# Shaping a nanobody against a RelE/StbE toxin

The target is a bacterial addiction module toxin of the RelE/StbE family. The binding site lies along its first strand and takes in neighboring strand, loop and helix residues.

Target sequence: MTYKVSIKKSAVKILNKIQEPYYSSIKSSILQLGENPRPQGYIKLKGREAYRIRISDYRIIYEIFDNELIVDVVALGHRKDIY

Starting nanobody (VHH): EVQLVESGGGVVQPGGSLRLSCAASGFTFSSNNMHWVRQAPGKGPEWVSSIGSGGSHPLYADSVKGRFTISRDNSKNTLYLQMNSLRPEDTALYYCARTPGDSNIIFQSPEGLDYSSQGTLVTVSS

This is the structural model for those sequences.
Amino acid sequence: MTYKVSIKKSAVKILNKIQEPYYSSIKSSILQLGENPRPQGYIKLKGREAYRIRISDYRIIYEIFDNELIVDVVALGHRKDIY
Amino acid sequence: EVQLVESGGGVVQPGGSLRLSCAASGFTFSSNNMHWVRQAPGKGPEWVSSIGSGGSHPLYADSVKGRFTISRDNSKNTLYLQMNSLRPEDTALYYCARTPGDSNIIFQSPEGLDYSSQGTLVTVSS
């Protein structure tokens, strides 16, 4: 079952500033959340209806809407700059 | 060649309604996620709404949610935006856009979208 992957404006801004090869790797990992929104290594954030995965030194925060089949990436950043 | 042609803009009073259309050609319209983006005078582009290739999964910016409705007719290669309860801050040049390449990602941002048109002007004033 495939989810559509939406990315909020603030996360797009951060993604577009990331240099290769990290840009393509992160974008691919975000796309793969559409195939499996709860991949190996995901964490559900406490006190929040959101999830986190890590790719190298980056963290991706996203929400899952199972009824709509949507994954919404709400935050993205380097581990030193994020949660 | 990809062409997107917007229409339906005009001058309307606050609280009024307009329906925008976007005629698409030069690509398989039914396979693409489609978007509305607007640019107000003196401001940068702002994402407004997106809709999935099959007409499912409509998404809206918070500023328009509940007032605007995105839809599409794949048999006519046409994207629509029904705008109700219009406000002066909705005054902008409205563009339709498509997601180039990856049909499974919807960017809630004007960055990364494919624009190939002049837009249609919406003016909301008394």

All structures and binding changes here come from computer prediction, not from laboratory measurement. Residues are numbered sequentially along each chain, not by an antibody scheme. Mutations are always in the binder, and each variant is built on the running best, initially the starting design.

## CDR3 and the area around target Lys4

Problem: In the binder's CDR3 loop, Asn104 grazes target residues 2 to 5 and Leu31, while Phe107 rests against target Ile7 and Val12. Is the N104L/F107I variant predicted to bind worse than the running best?

Solution: Yes, far worse. No reliable binding pose emerges. Losing the ring may leave a hydrophobic patch poorly covered, but either mutation could be responsible.

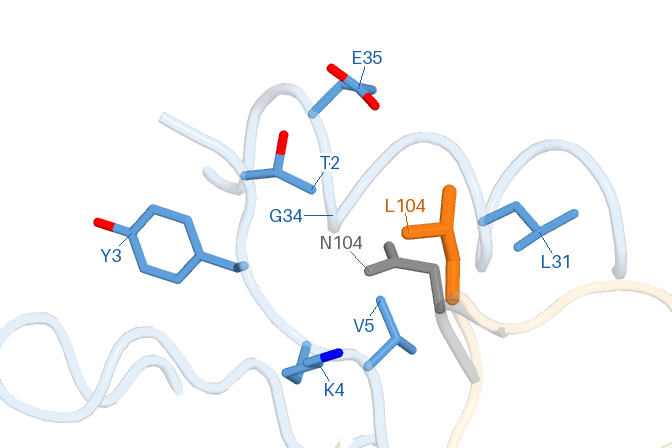
N104L near target Lys4, Val5 and Leu31, with the old side chain gray, the new one orange and target residues blue. These views use one predicted model apiece and draw its polar contacts as dashes; the text follows the consensus of the predictions, so the two can differ.

Problem: Asn33, in CDR1, hydrogen-bonds to target Lys4, and Phe107 covers target Ile7 and Val12. Does N33D/F107I make predicted binding less effective?

Solution: Yes, less effective. The binder's placement becomes uncertain. Both variants with isoleucine at 107 lose ground, which casts suspicion on that shared mutation.

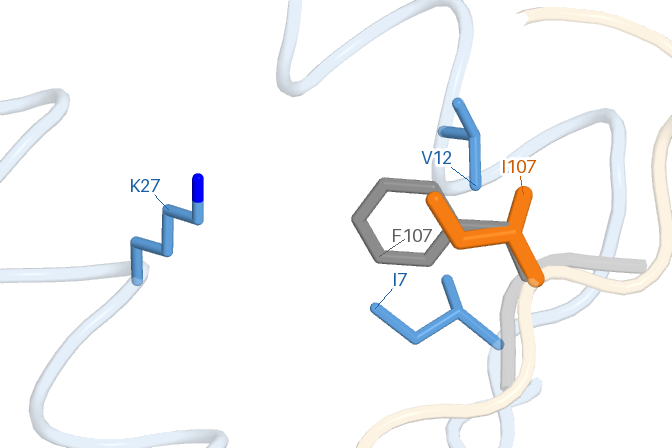
F107I with target Ile7, Val12 and Lys27.

Problem: Asn33 bonds to target Lys4, and Asp102 in CDR3 lies against target Leu31. Gain, loss or no change from N33D/D102S?

Solution: A predicted gain, and both mutations carry forward. Asp33 forms a salt bridge with target Lys4, while Ser102 makes no lasting contact. Pairing opposite charges may help, as may removing a charge beside a leucine. Since Asp33 is tolerated here, F107I looks the likelier cause of the previous loss.

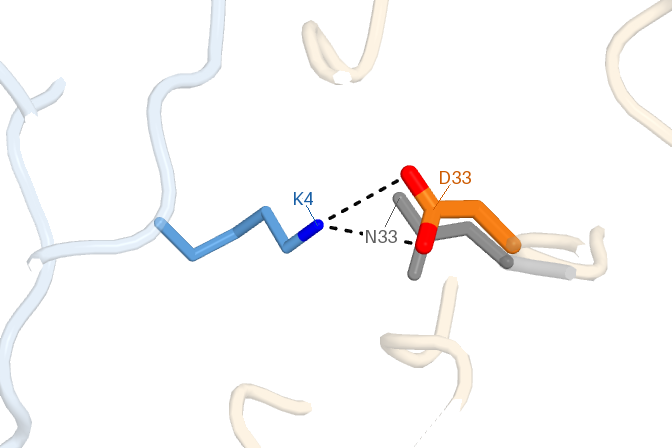
N33D beside target Lys4.

Problem: Leu59, at the end of CDR2, brushes target Ser6 and Ile70, and Asn104 skims target Lys4, Val5 and Leu31. Please excuse the basic question, but what does L59A/N104K do to affinity?

Solution: It sharply reduces predicted affinity, leaving no dependable pose. Alanine may give up useful packing, or the new lysine may be repelled by target Lys4.

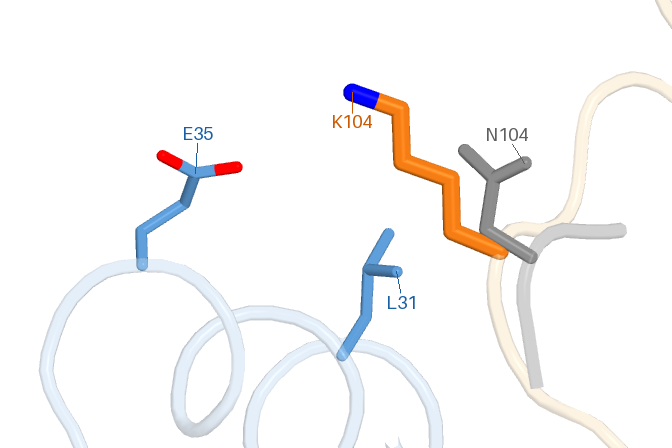
N104K with target Leu31 and Glu35.

Problem: Asp33 pairs with target Lys4, and Phe107 contacts target Ile7 and Val12. Is the D33R/F107H variant expected to bind worse than the running best?

Solution: Yes, much worse. The complex cannot be modelled with confidence. Arginine would turn an attraction to the target lysine into repulsion, and histidine's smaller, more polar ring probably suits the hydrophobic patch less well.

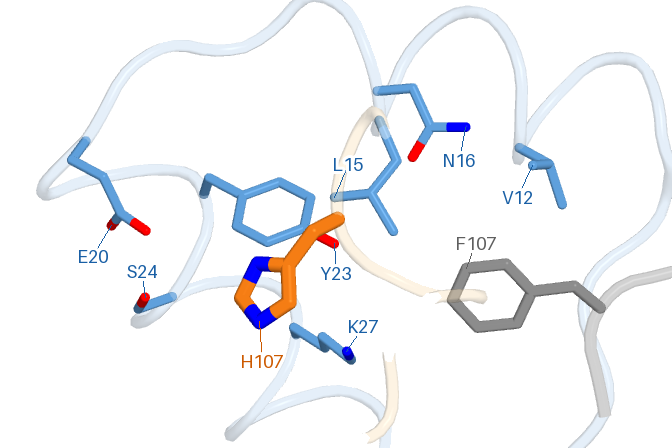
F107H laid onto the earlier design's pose, with target Val12, Leu15 and Lys27.

## CDR3 beside target Ile7 and Val12

Problem: Phe107 meets target Ile7 and Val12, and the binder's Ser109 touches the same valine. Does F107R/S109Q render the binder less effective?

Solution: Yes, predicted binding is far weaker, with no settled pose. Both new side chains are long and polar, plausibly a poor match for these nonpolar partners.

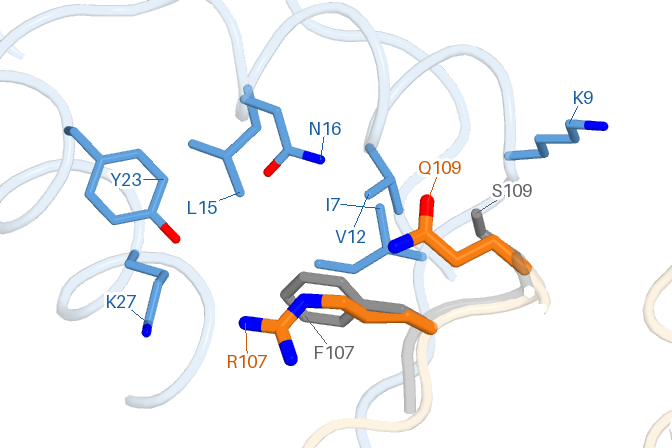
F107R/S109Q with target Ile7, Lys9 and Val12.

Problem: Phe107 sits on target Ile7 and Val12. Its neighbor Gln108 hydrogen-bonds to target Ser6 and Asp72, pairs backbones with target Ile7, and lies against that residue and target Lys8. Gain, loss or no change from F107V/Q108H?

Solution: A large predicted loss. The new contacts are uncertain, but valine offers less surface than phenylalanine, and histidine may be unable to reproduce glutamine's side-chain bonds.

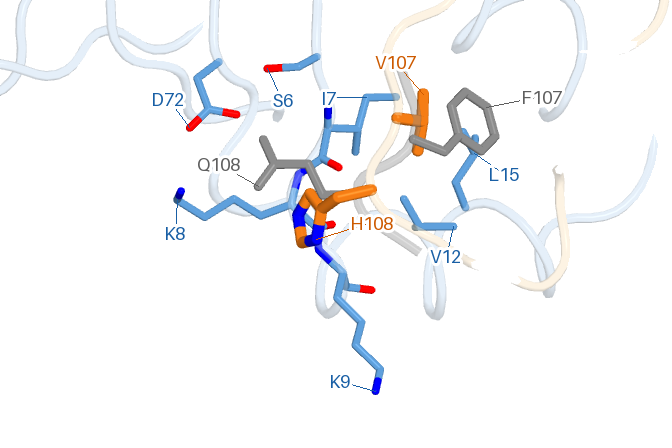
F107V/Q108H laid onto the earlier design's pose, with target Ser6, Ile7, Val12 and Asp72.

Problem: Gln108 links target Ser6 and Asp72, while Ser109 leans on target Val12. What does Q108W/S109D do to affinity?

Solution: It greatly reduces computed affinity, and no convincing pose remains. Bulky tryptophan could disrupt the hydrogen bonds, while aspartate would press a charge against the target valine.

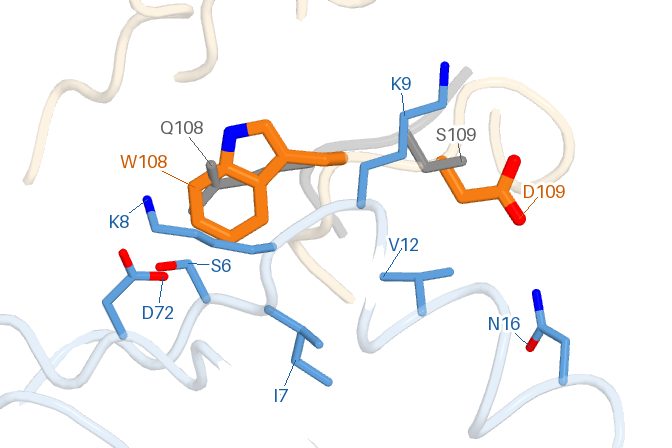
Q108W/S109D laid onto the earlier design's pose, with target Ser6, Val12 and Asp72.

## CDR2 at target Ile70, and the Val12 contact

Problem: His57, in CDR2, nestles against target Lys4, Leu69 and Ile70 and hydrogen-bonds to that leucine's backbone. Is the H57Q variant worse at binding than the running best?

Solution: No, it is predicted to be better and becomes the running best. Gln57 keeps the backbone bond and the packing with target Lys4 and Ile70. Its flexible amide may make that bond more comfortably, though no added contact explains the gain.

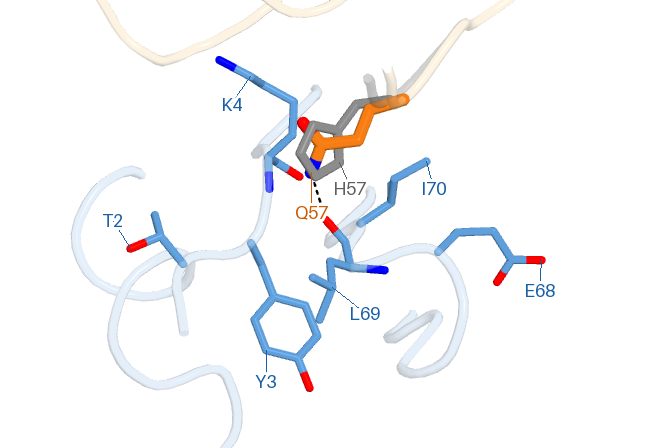
H57Q with target Lys4, Leu69 and Ile70.

Problem: Gln57 touches target Lys4 and Ile70 and bonds to the backbone of target Leu69, while Ser109 meets target Val12. Does Q57Y/S109M make the binder less effective?

Solution: Yes, far less effective in the prediction, which yields no trustworthy pose. Both side chains grow, so crowding at either position is plausible.

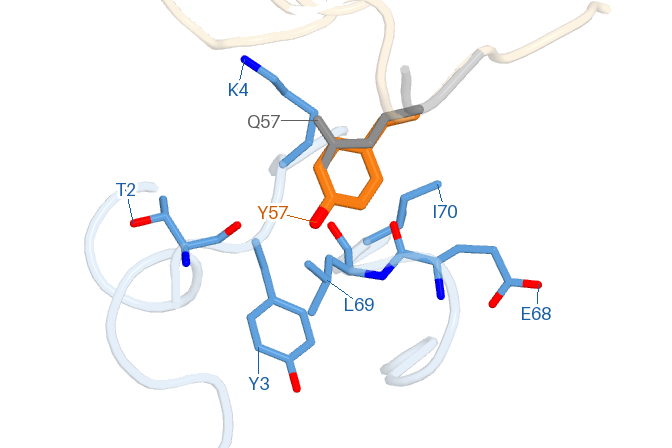
Q57Y laid onto the earlier design's pose, with target Lys4, Leu69 and Ile70.

Problem: Ser109 rests against target Val12. Gain, loss or no change from S109W alone?

Solution: A large predicted loss, with the binder's position unresolved. This single mutation suggests there is little room at 109, even for a hydrophobic side chain facing a hydrophobic partner.

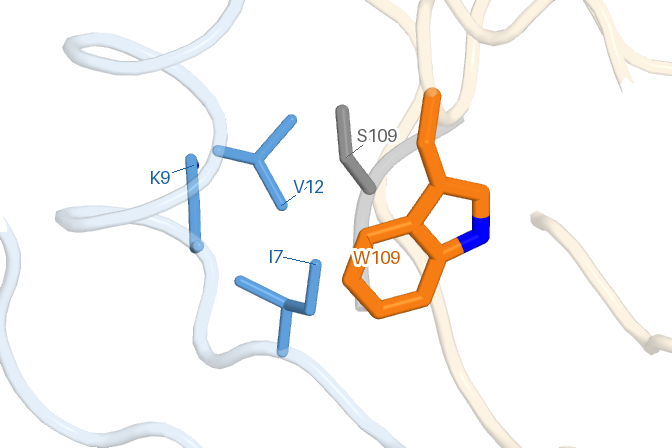
S109W laid onto the earlier design's pose, with target Ile7, Lys9 and Val12.

## The target's first strand and its flanks

Problem: Ile106 pairs its backbone with target Val5 and Ile7 and lies across target Lys4 and Ser6. Binder Ser109 adjoins target Val12. What does I106D/S109M do to affinity?

Solution: It lowers expected affinity steeply, and no clear pose is found. Aspartate is a poor strand former and may unsettle the backbone pairing, while methionine may crowd position 109.

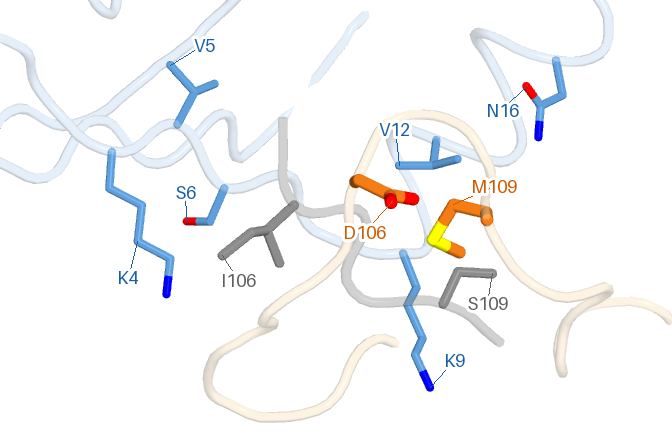
I106D/S109M with target Lys4, Val5, Ser6 and Val12.

Problem: In the running best, Leu59 contacts target Ile70, and Phe107 reaches target Ile7, Val12 and Lys27. Is the L59Q/F107L variant predicted to bind worse?

Solution: Yes, far worse. Its placement is unreliable. Glutamine makes a nonpolar contact more polar, and leucine, although hydrophobic, may not replace a flat ring.

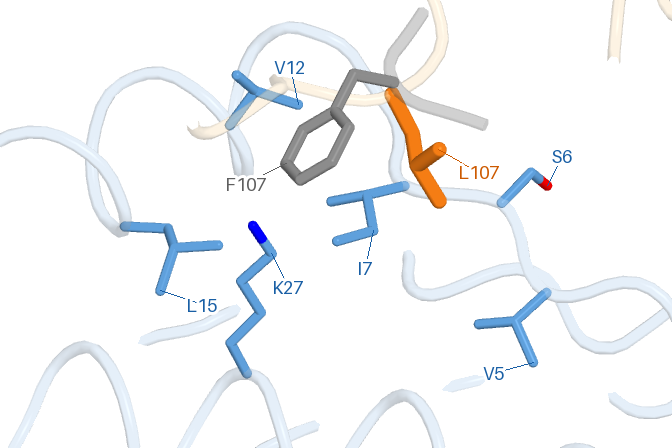
F107L laid onto the earlier design's pose, with target Ile7, Val12 and Lys27.

Problem: Pro58, in CDR2, has no consistent target contact, while Phe107 touches target Ile7, Val12 and Lys27. Does P58K/F107Y render the binder less effective?

Solution: No, it is predicted to be more effective, and both mutations are kept. Lys58 just grazes target Ile70, and Tyr107 stays against target Ile7 and Val12. Keeping a six-membered aromatic ring probably preserves the packing, but the contacts do not reveal which mutation brings the gain.

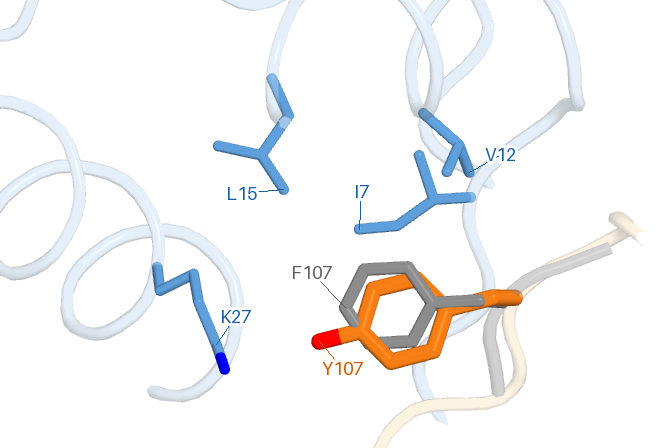
F107Y with target Ile7, Val12, Leu15 and Lys27.

Problem: Asn104 lightly touches target Lys4, Val5 and Leu31, and Ile106 runs along the target strand from Lys4 to Ile7. Gain, loss or no change from N104D/I106L?

Solution: A large predicted loss. Both new residues retain the old contacts, including the backbone bonds. Elsewhere, binder Ile105 gains contact with target Lys27, and binder Ser109 loses target Val12. These small shifts do not readily explain so large a drop.

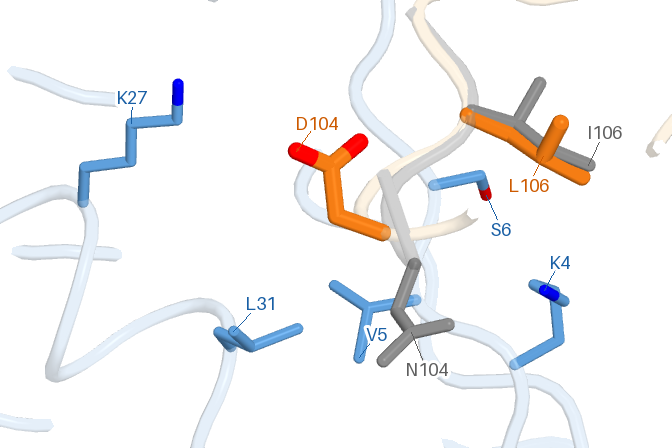
N104D/I106L with target Lys4, Val5, Ser6 and Leu31.

Problem: Gln57 bonds to the backbone of target Leu69 and touches target Lys4 and Ile70, while Leu59 lies against target Ser6 and Ile70. What does Q57P/L59A do to affinity?

Solution: It cuts predicted affinity heavily, leaving the pose in doubt. Proline cannot supply glutamine's hydrogen bond and alanine has little reach, so both may loosen CDR2's hold.

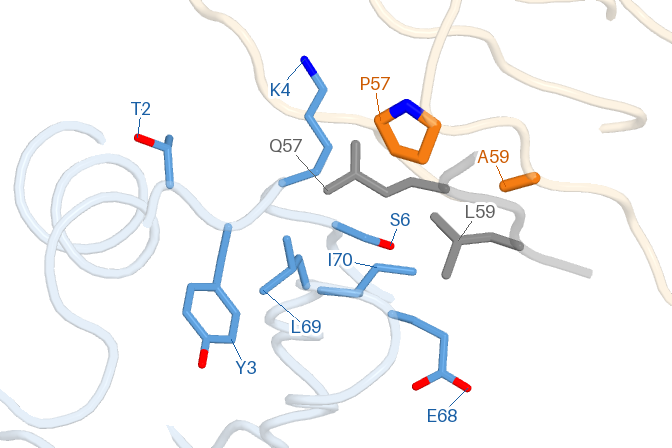
Q57P/L59A with target Lys4, Ser6, Leu69 and Ile70.

Problem: Leu59 covers target Ser6 and Ile70, and Ile106 covers target Lys4 and Ser6 while pairing with the strand's backbone. Is the L59H/I106T variant expected to bind worse than the running best?

Solution: Yes, much worse, with no well-defined pose. Threonine keeps isoleucine's branching, but both mutations add polarity, which may weaken packing over the target strands.

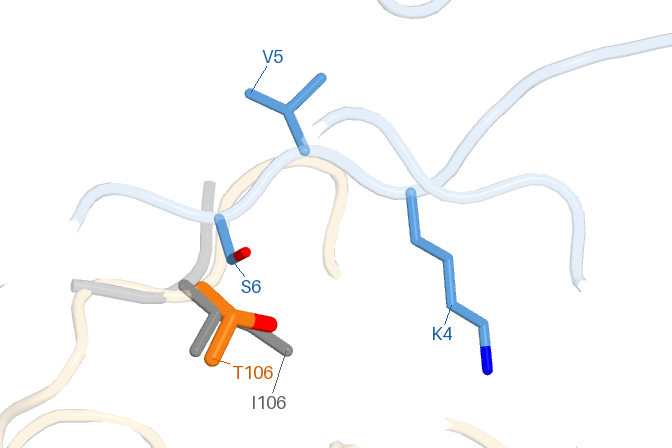
I106T with target Lys4, Val5 and Ser6.

## The whole interface

The overall best design carries N33D/H57Q/P58K/D102S/F107Y. It is predicted to bind far better than the starting nanobody, and its interface is modelled with confidence.

Final sequence: EVQLVESGGGVVQPGGSLRLSCAASGFTFSSNDMHWVRQAPGKGPEWVSSIGSGGSQKLYADSVKGRFTISRDNSKNTLYLQMNSLRPEDTALYYCARTPGSSNIIYQSPEGLDYSSQGTLVTVSS

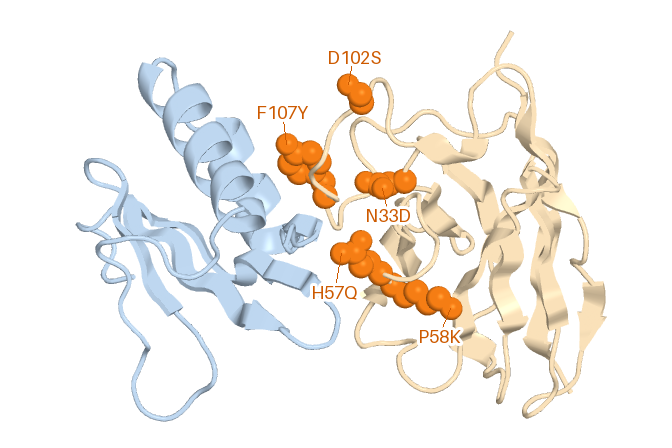
The final complex, with the target pale blue, the binder pale orange and side chains that differ from the start as orange spheres.

The predictions favor a binder whose CDR3 pairs with the target's first strand, through backbone bonds from positions 106 and 108 to target Val5 and Ile7. Binder Ile105 covers target Val5, Ile7 and Leu31, although no variant tests it. The favored residues after it are isoleucine at 106, a six-membered aromatic ring at 107 against target Ile7 and Val12, glutamine at 108 for target Ser6 and Asp72, and a small serine at 109.

Around this core, the predictions favor an acid at 33 opposite target Lys4, glutamine at 57 for the backbone of target Leu69, and leucine at 59 against target Ile70. Binder Lys65 sits near target Lys8, a possible repulsion that remains untested.

The predictions argue against bulk at 109, a positive charge at 33, aliphatic or strongly polar replacements at 107, and smaller or more polar residues at 59 and 106. Every variant replacing binder Asn104 or Gln108 also fares poorly, as does the one with leucine at 106. Only H57Q and S109W are tested alone, so the other preferences are inferences from paired mutations.